# Fitting a minibinder to the GAF domain of DevS

The surface covered by this minibinder is a helical patch with a nonpolar center and several glutamates around its rim. It belongs to the GAF domain of DevS (DosS), an oxygen-sensing histidine kinase of Mycobacterium tuberculosis.

Target sequence: EPATVFRLVAAEALKLTAADAALVAVPVDEDMPAADVGELLVIETVGSAVASIVGRTIPVAGAVLREVFVNGIPRRVDRVDLEGLDELADAGPALLLPLRARGTVAGVVVVLSQGGPGAFTDEQLEMMAAFADQAALAW

Starting binder: MLEELRKDKEEMRKKVDKNPNQDKVEEFRSIIFKHQERAKDEPKELRQAVLTRLFSFKIDLLIVVHEKEEEEEEEEEEN

Here is the predicted structure of the unmutated complex.
Amino acid sequence: EPATVFRLVAAEALKLTAADAALVAVPVDEDMPAADVGELLVIETVGSAVASIVGRTIPVAGAVLREVFVNGIPRRVDRVDLEGLDELADAGPALLLPLRARGTVAGVVVVLSQGGPGAFTDEQLEMMAAFADQAALAW
Amino acid sequence: MLEELRKDKEEMRKKVDKNPNQDKVEEFRSIIFKHQERAKDEPKELRQAVLTRLFSFKIDLLIVVHEKEEEEEEEEEEN
């Protein structure tokens, strides 16, 4: 059921934001503390631009991704930078959402748009952060 | 505000109990946007309470509809 929930989450995240693509990434070792996790595994994708990256990993090296995954802080950026994913080299605006449950971050949902700056709003970030929180509790 | 939200959830729950399908998922997404807009000028704590209630139900809805679709797909494959 956990993998099923994340697939439903990615699909609904895309619909809620009217975005172009979405993905869910989680630590390979779910028992490892978030600060010790060096990379996240992409386990679900929606949208043709990201369909090929399921099973790939994203280093937890960029400041934004670390803030989201390690510190549990939702972020809205005008240009996403996820190292190790060449398919996203030209990606534009994104929402990065921690899957927060019971004081820990179990993973990240990323929603992507090919629009210009301002494609996502702070209201959408707030909405999606709440969505991700409830999705995390269901997992 | 919260009473109308509760009524919308109860009405949707009845519809889903009768016939869970993707139309209900889409309908409730519109309900989410309605309540988010109504709460946009409220303090953060109230906005968060509204969003929490809406998305707790949304996640349950997604799961229920998905389980129904899997059941129907399994029956079709076996037949």
């Amino acid at each position: 059921e956990p993998a099923t929930v994340f697939r439903l989450v990615a699909a609904e995240a895309l619909k809620l934001t009217a975005a172009d693509a979405a993905l869910v990434a989680v630590p390979v070792d779910e028992d490892m503390p978030a600060a010790d996790v060096g990379e996240l595994l992409v386990i679900e994708t929606v949208g043709s631009a990201v369909a090929s990256i399921v099973g790939r990993t994203i280093p937890v090296a960029g400041a934004v991704l670390r803030e989201v995954f390690v510190n549990g802080i939702p972020r809205r950026v005008d240009r996403v930078d996820l190292e190790g994913l060449d398919e996203l080299a030209d990606a534009g605006p994104a929402l990065l959402l921690p899957l927060r449950a019971r004081g820990t971050v179990a993973g990240v949902v990323v929603v992507l748009s090919q629009g210009g700056p301002g494609a996502f709003t702070d209201e959408q970030l707030e909405m999606m952060a709440a969505f991700a929180d409830q999705a995390a509790l269901a997992w | 505000m919260l009473e109308e939200l509760r009524k919308d959830k109860e009405e949707m729950r009845k519809k889903v109990d009768k016939n869970p399908n993707q139309d209900k998922v889409e309908e409730f997404r519109s309900i989410i946007f309605k309540h988010q807009e109504r709460a946009k000028d409220e303090p953060k704590e109230l906005r968060q309470a509204v969003l929490t209630r809406l998305f707790s139900f949304k996640i349950d809805l997604l799961i229920v509809v998905h389980e129904k679709e899997e059941e129907e797909e399994e029956e079709e494959e076996e037949n």

All structures and binding effects described here come from calculation rather than experiment.

The binder's second and third helices lie across target Leu16, Met127, Ala130 and Phe131, while binder Arg29 and Arg47 form salt bridges with target Glu12 and Glu126, respectively. Mutations are always in the binder. Each mutant is built on, and compared with, the best design so far, called the template.

## The central patch and its flanks

In p.Phe55Thr + p.Ile59Val, two residues shrink: Phe55, which spans the nonpolar center, and Ile59, which rests on target Phe131, Gln134 and Ala135. Predicted affinity is far lower. No reliable binding pose emerges, perhaps because too much buried surface is lost.

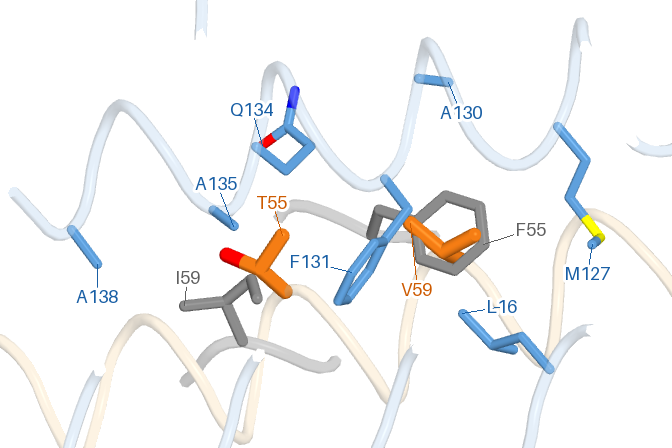
Close-up of p.Phe55Thr + p.Ile59Val, with old side chains gray, new ones orange, and target residues, including Met127 and Phe131, blue. In every panel, a dashed line is a polar contact in that particular model; the text counts only contacts that most of the models share.

The mutant p.Val25Ile + p.Leu51Tyr + p.Phe55Thr + p.Lys58Leu alters Phe55 again. Val25 grazes target Glu12, Lys58 pairs with that glutamate, and Leu51 meets target Glu126, Met127 and Ala130. The modelled interface improves, and this becomes the template. Tyr51 retains target Glu126 and Met127, Thr55 hydrogen-bonds to the target Ala130 backbone, and Leu58 reaches target Leu16 and Phe131. Redistributed nonpolar packing may explain the gain, though no mutation is isolated.

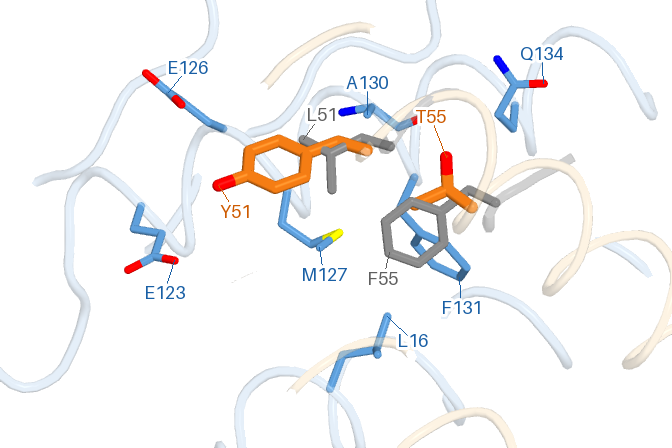
Mutations p.Phe55Thr + p.Leu51Tyr beside target Glu126, Met127 and Ala130.

Next, p.Phe33Ile + p.Glu37Arg replaces a ring lying on target Leu16 and a glutamate without a steady partner. The mutant underperforms in silico. Ile33 loses the contact, suggesting insufficient reach.

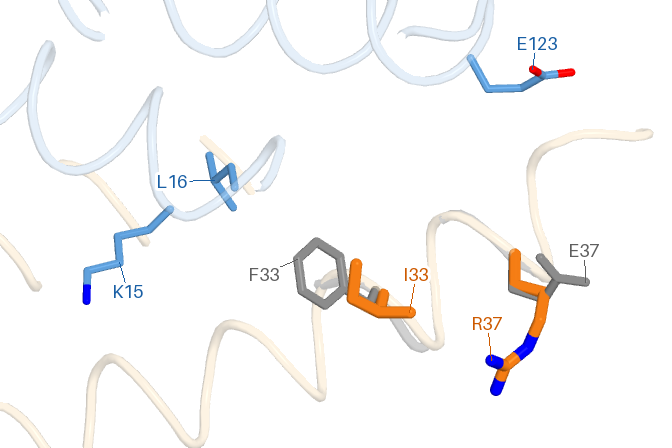
Mutations p.Phe33Ile + p.Glu37Arg with target Lys15, Leu16 and Glu123.

With p.Ile25Asn + p.Lys40Tyr + p.Tyr51Ile + p.Ser56Gln, the first two original residues only brush the target, whereas Tyr51 covers target Glu126 and Met127 and Ser56 meets target Gln134. The calculation strongly disfavors this combination. Its pose is too uncertain to reveal a cause.

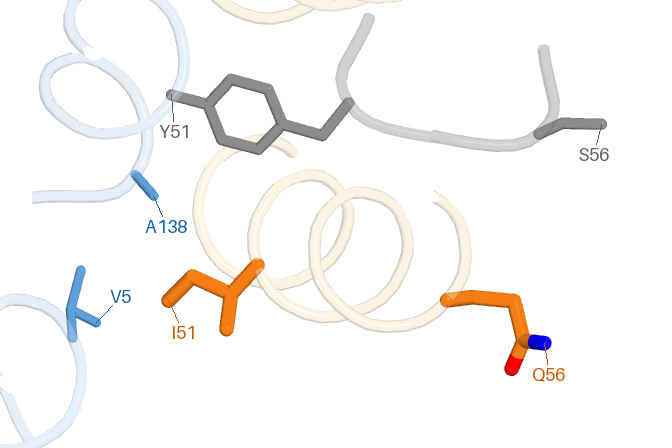
Mutations p.Tyr51Ile + p.Ser56Gln, with the old binder superimposed on the new pose and target Val5 and Ala138 drawn.

The mutant p.Ile25Val + p.Gln36Asn + p.Tyr51Leu + p.Thr55Phe restores three starting residues and shortens Gln36, which touches target Met127 and hydrogen-bonds to the target Glu123 backbone. Predicted affinity hardly changes, so the template stays. Phe55 regains its broad footprint, and Asn36 bonds to target Glu123. The retained Leu58 is thus a plausible source of the earlier gain.

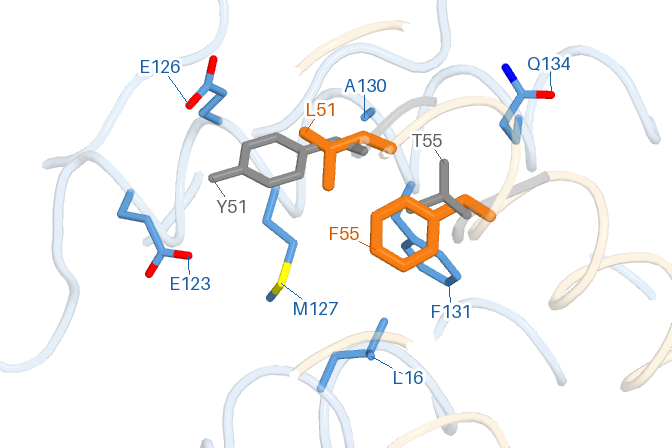
Mutations p.Thr55Phe + p.Tyr51Leu against target Leu16, Met127 and Phe131.

In p.Gln36Ile + p.Tyr51Met + p.Leu58Gln + p.Val64Glu, two partners of target Met127 change, along with Leu58, on target Glu12, Leu16 and Phe131, and the noncontacting Val64. The mutant performs about equally in silico and is not kept. Ile36 and Met51 still reach target Met127. Gln58 hydrogen-bonds to target Glu12, possibly offsetting its lost nonpolar contacts.

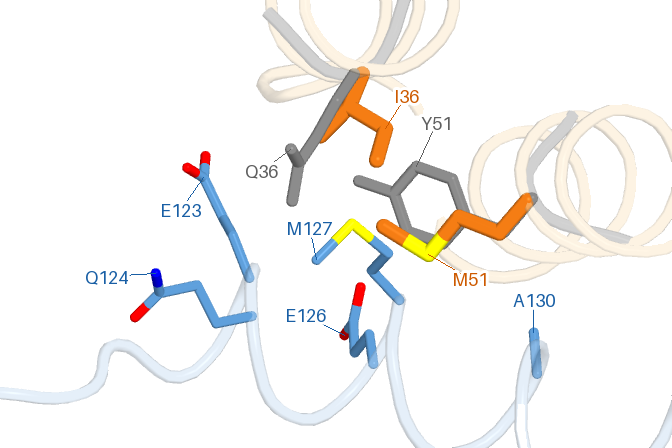
Mutations p.Tyr51Met + p.Gln36Ile near target Glu123, Glu126 and Met127.

## The edges of the site

The pair p.Phe33His + p.His66Trp exchanges the rings lying on target Leu16 and on target Thr4 and Leu8, respectively. By the model, this mutant is less likely to bind. Both new rings keep those partners, but binder Leu62 loses target Phe131. Histidine's polarity or tryptophan's bulk could be responsible.

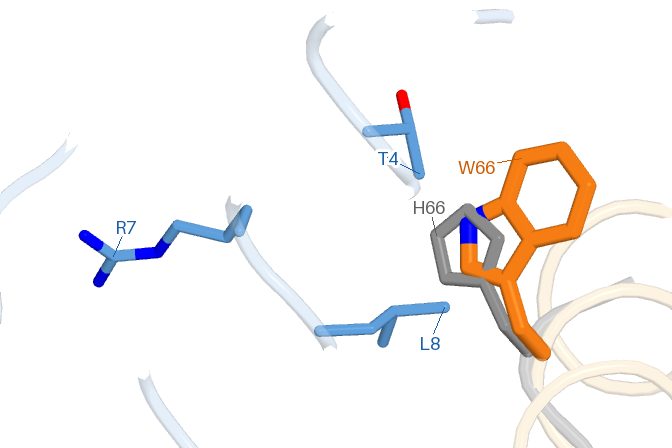
Mutation p.His66Trp beside target Thr4, Arg7 and Leu8.

In p.Gln36Met + p.Arg38Lys, Gln36 is the residue bonded to the target Glu123 backbone, while Arg38 has no lasting contact. The calculation slightly favors the mutant, and both mutations are carried forward. Met36 lies along target Glu123 and Met127, and Thr55 now also reaches that methionine. A flexible nonpolar chain probably suits this edge.

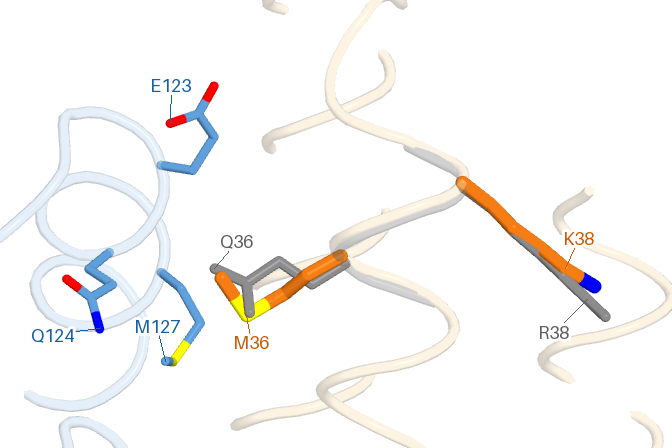
Mutations p.Gln36Met + p.Arg38Lys with target Glu123, Gln124 and Met127.

## The third helix over target Phe131

The mutant p.Arg29Met + p.Arg47His + p.Thr55Tyr + p.Ile59Trp replaces both salt-bridging arginines and enlarges two residues facing target Phe131. The modelled interface deteriorates sharply. No dependable pose remains, and lost charge pairing and central crowding are both possible causes.

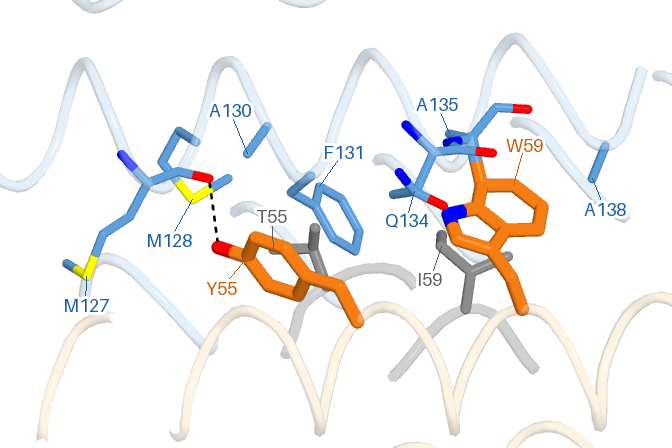
Mutations p.Thr55Tyr + p.Ile59Trp with target Ala130, Phe131 and Gln134.

In p.Ser30Asp + p.Lys34Glu + p.Thr55Gly + p.Ile59Ala, two noncontacting residues become acidic and the same partners of target Phe131 shrink. Predicted affinity drops steeply. Ala59 keeps its neighbors, but Gly55 only skims the surface, Met36 leaves target Met127, and the Arg47 salt bridge disappears. Trimming both central side chains may loosen the fit.

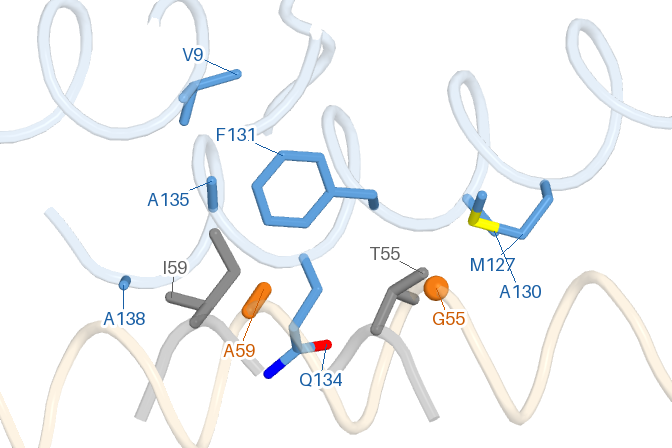
Mutations p.Ile59Ala + p.Thr55Gly facing target Ala130, Phe131 and Ala135.

The set p.Ser56Ala + p.Ile59Ala + p.Asp60Met + p.Glu78Gly changes two partners of target Gln134 and two acids without steady contacts. It is disfavored by the calculation. Ala56 keeps its contact, but Ala59 loses target Phe131 and Ala135, suggesting that alanine is too small here.

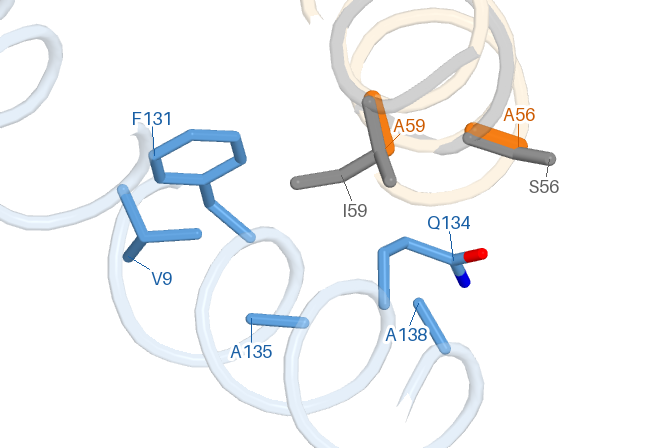
Mutations p.Ile59Ala + p.Ser56Ala near target Phe131, Gln134 and Ala135.

With p.Met36Gln + p.Tyr51Leu + p.Thr55Phe + p.Leu58Lys, residues covering target Leu16, Met127 and Phe131 return to their starting identities. Binding becomes less likely, by the model. Phe55 spreads across the center, while Lys58 trades nonpolar contacts for a salt bridge to target Glu12. Since Leu51 and Phe55 are tolerated in an earlier mutant, the cost of partly burying lysine and the loss of Met36 are likelier causes.

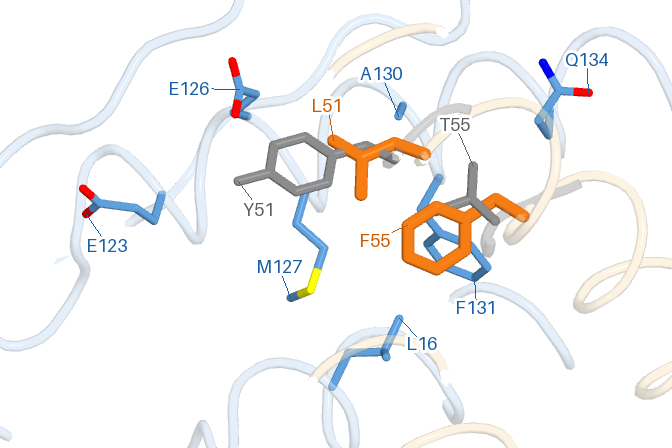
Mutations p.Thr55Phe + p.Tyr51Leu beside target Glu126, Met127 and Phe131.

The mutant p.Met36Tyr + p.Thr55Tyr + p.Leu62His + p.His66Leu alters two partners of target Met127, plus Leu62, on target Glu12 and Phe131, and His66, on target Thr4 and Leu8. It underperforms badly in silico. Tyr55 covers the center and His62 hydrogen-bonds to target Glu12, yet Leu58 and Ile59 both lose target Phe131. The new residues may displace useful packing.

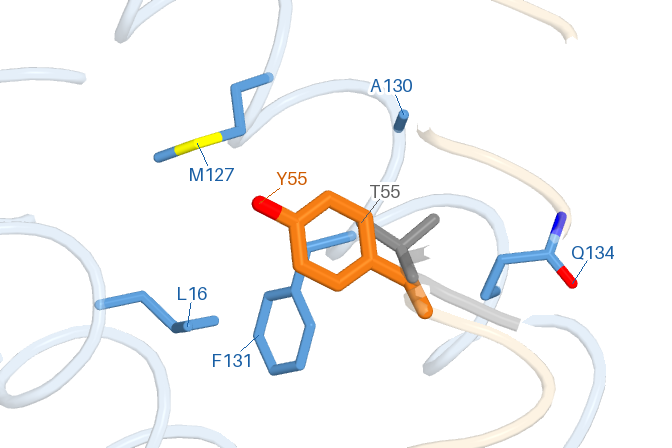
Mutation p.Thr55Tyr against target Leu16, Met127 and Phe131.

## From target Gln134 across to Leu16

In p.Ser30Asp + p.His35Tyr + p.Ile59Val + p.Glu78Gly, only Ile59 starts with steady partners: target Phe131, Gln134 and Ala135. Predicted affinity is slightly higher, making this the template. Val59 gives up target Ala135, while binder Ile32, Met36 and Leu62 gain target Leu16, Gln124 and Leu8, respectively, perhaps through a small settling of the helices. Thr55 and Val59, strongly disfavored together in the starting binder, are accommodated in this background.

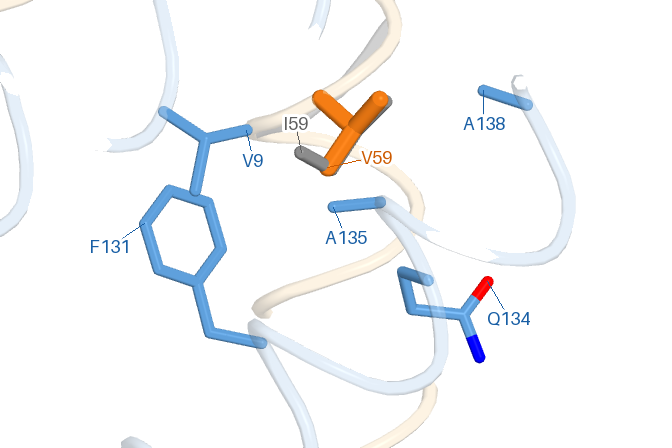
Mutation p.Ile59Val near target Phe131, Gln134 and Ala135.

Next, p.Asp23Glu + p.Tyr51Leu + p.Thr55Phe + p.Val59Ile changes a noncontacting aspartate and the ridge running from target Glu126 to Gln134. The calculation has no real preference, and the template stands. Phe55 and Ile59 reach more of the target while Ile32 and Met36 reach less, so the effects may cancel.

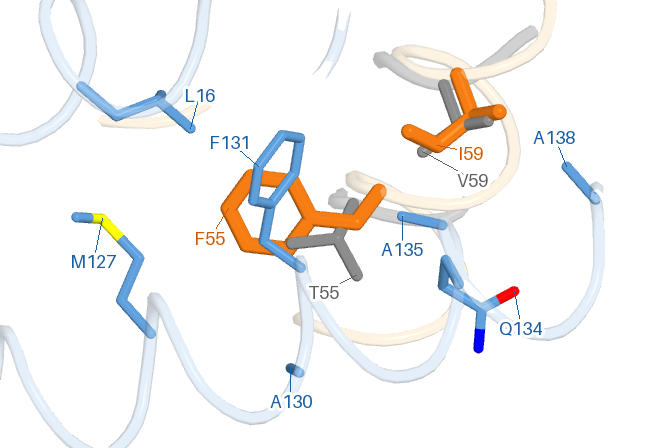
Mutations p.Thr55Phe + p.Val59Ile with target Leu16, Phe131 and Ala135.

Both residues replaced in p.Ile32Leu + p.Phe33Val rest on target Leu16. Here the modelled interface deteriorates. Leu32 preserves its contacts, but Val33 and Leu58 lose that leucine, again suggesting that a smaller branched residue cannot replace the Phe33 ring.

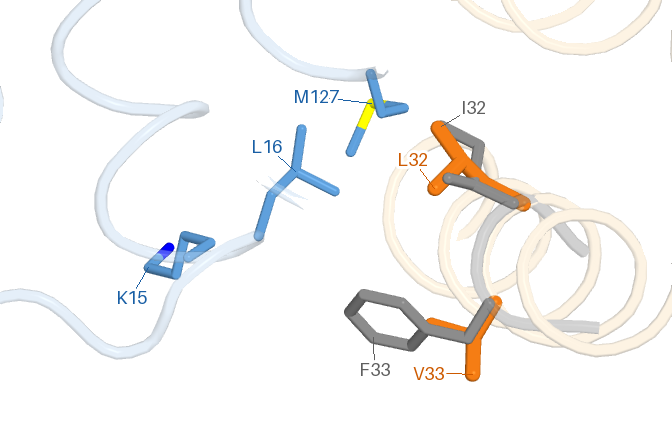
Mutations p.Ile32Leu + p.Phe33Val beside target Lys15, Leu16 and Met127.

The mutant p.Ile25Val + p.Thr55Gly + p.Val59Ile + p.Asp60Met changes two peripheral residues along with Thr55 and Val59, both on target Phe131. Predicted affinity is about level, and the template is retained. Gly55 makes only glancing contact, but binder Ile32 and Leu54 take up target Phe131, and Ile59 reaches target Val9. Neighbors can apparently compensate for the missing side chain.

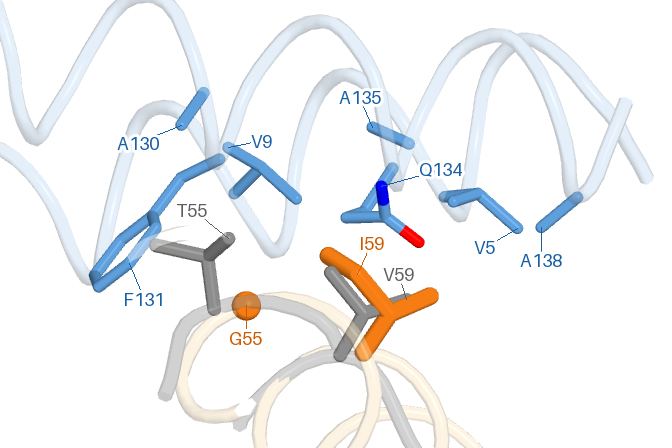
Mutations p.Val59Ile + p.Thr55Gly with target Val9, Phe131 and Gln134.

## The whole interface

The best design is the template produced by p.Ser30Asp + p.His35Tyr + p.Ile59Val + p.Glu78Gly, which also inherits Ile25, Met36, Lys38, Tyr51, Thr55 and Leu58. It far outperforms the starting binder in silico, and its interface is predicted with confidence.

Final binder: MLEELRKDKEEMRKKVDKNPNQDKIEEFRDIIFKYMEKAKDEPKELRQAVYTRLTSFLVDLLIVVHEKEEEEEEEEEGN

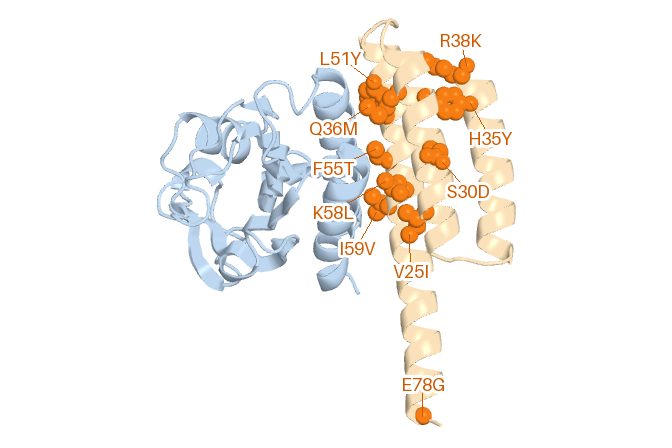
The final complex, with the target pale blue, the binder pale orange, and side chains that differ from the start as orange spheres.

The predictions favor a binder that covers target Leu16, Met127 and Phe131 with several cooperating side chains: phenylalanine at 33, methionine at 36, valine or isoleucine at 59, and aliphatic residues at 32 and 62. Position 58 fares better uncharged, as leucine or possibly glutamine. Position 51 accepts tyrosine, leucine or methionine, and 55 accepts threonine, phenylalanine or, with suitable neighbors, glycine. At the rim, every favored design keeps Arg29 and Arg47 opposite target Glu12 and Glu126.

The predictions count against replacing Phe33, placing alanine at 59, or combining tyrosine at 55 with other new rings in the interface. Because these mutations occur in groups, each preference is an inference that depends on the surrounding residues.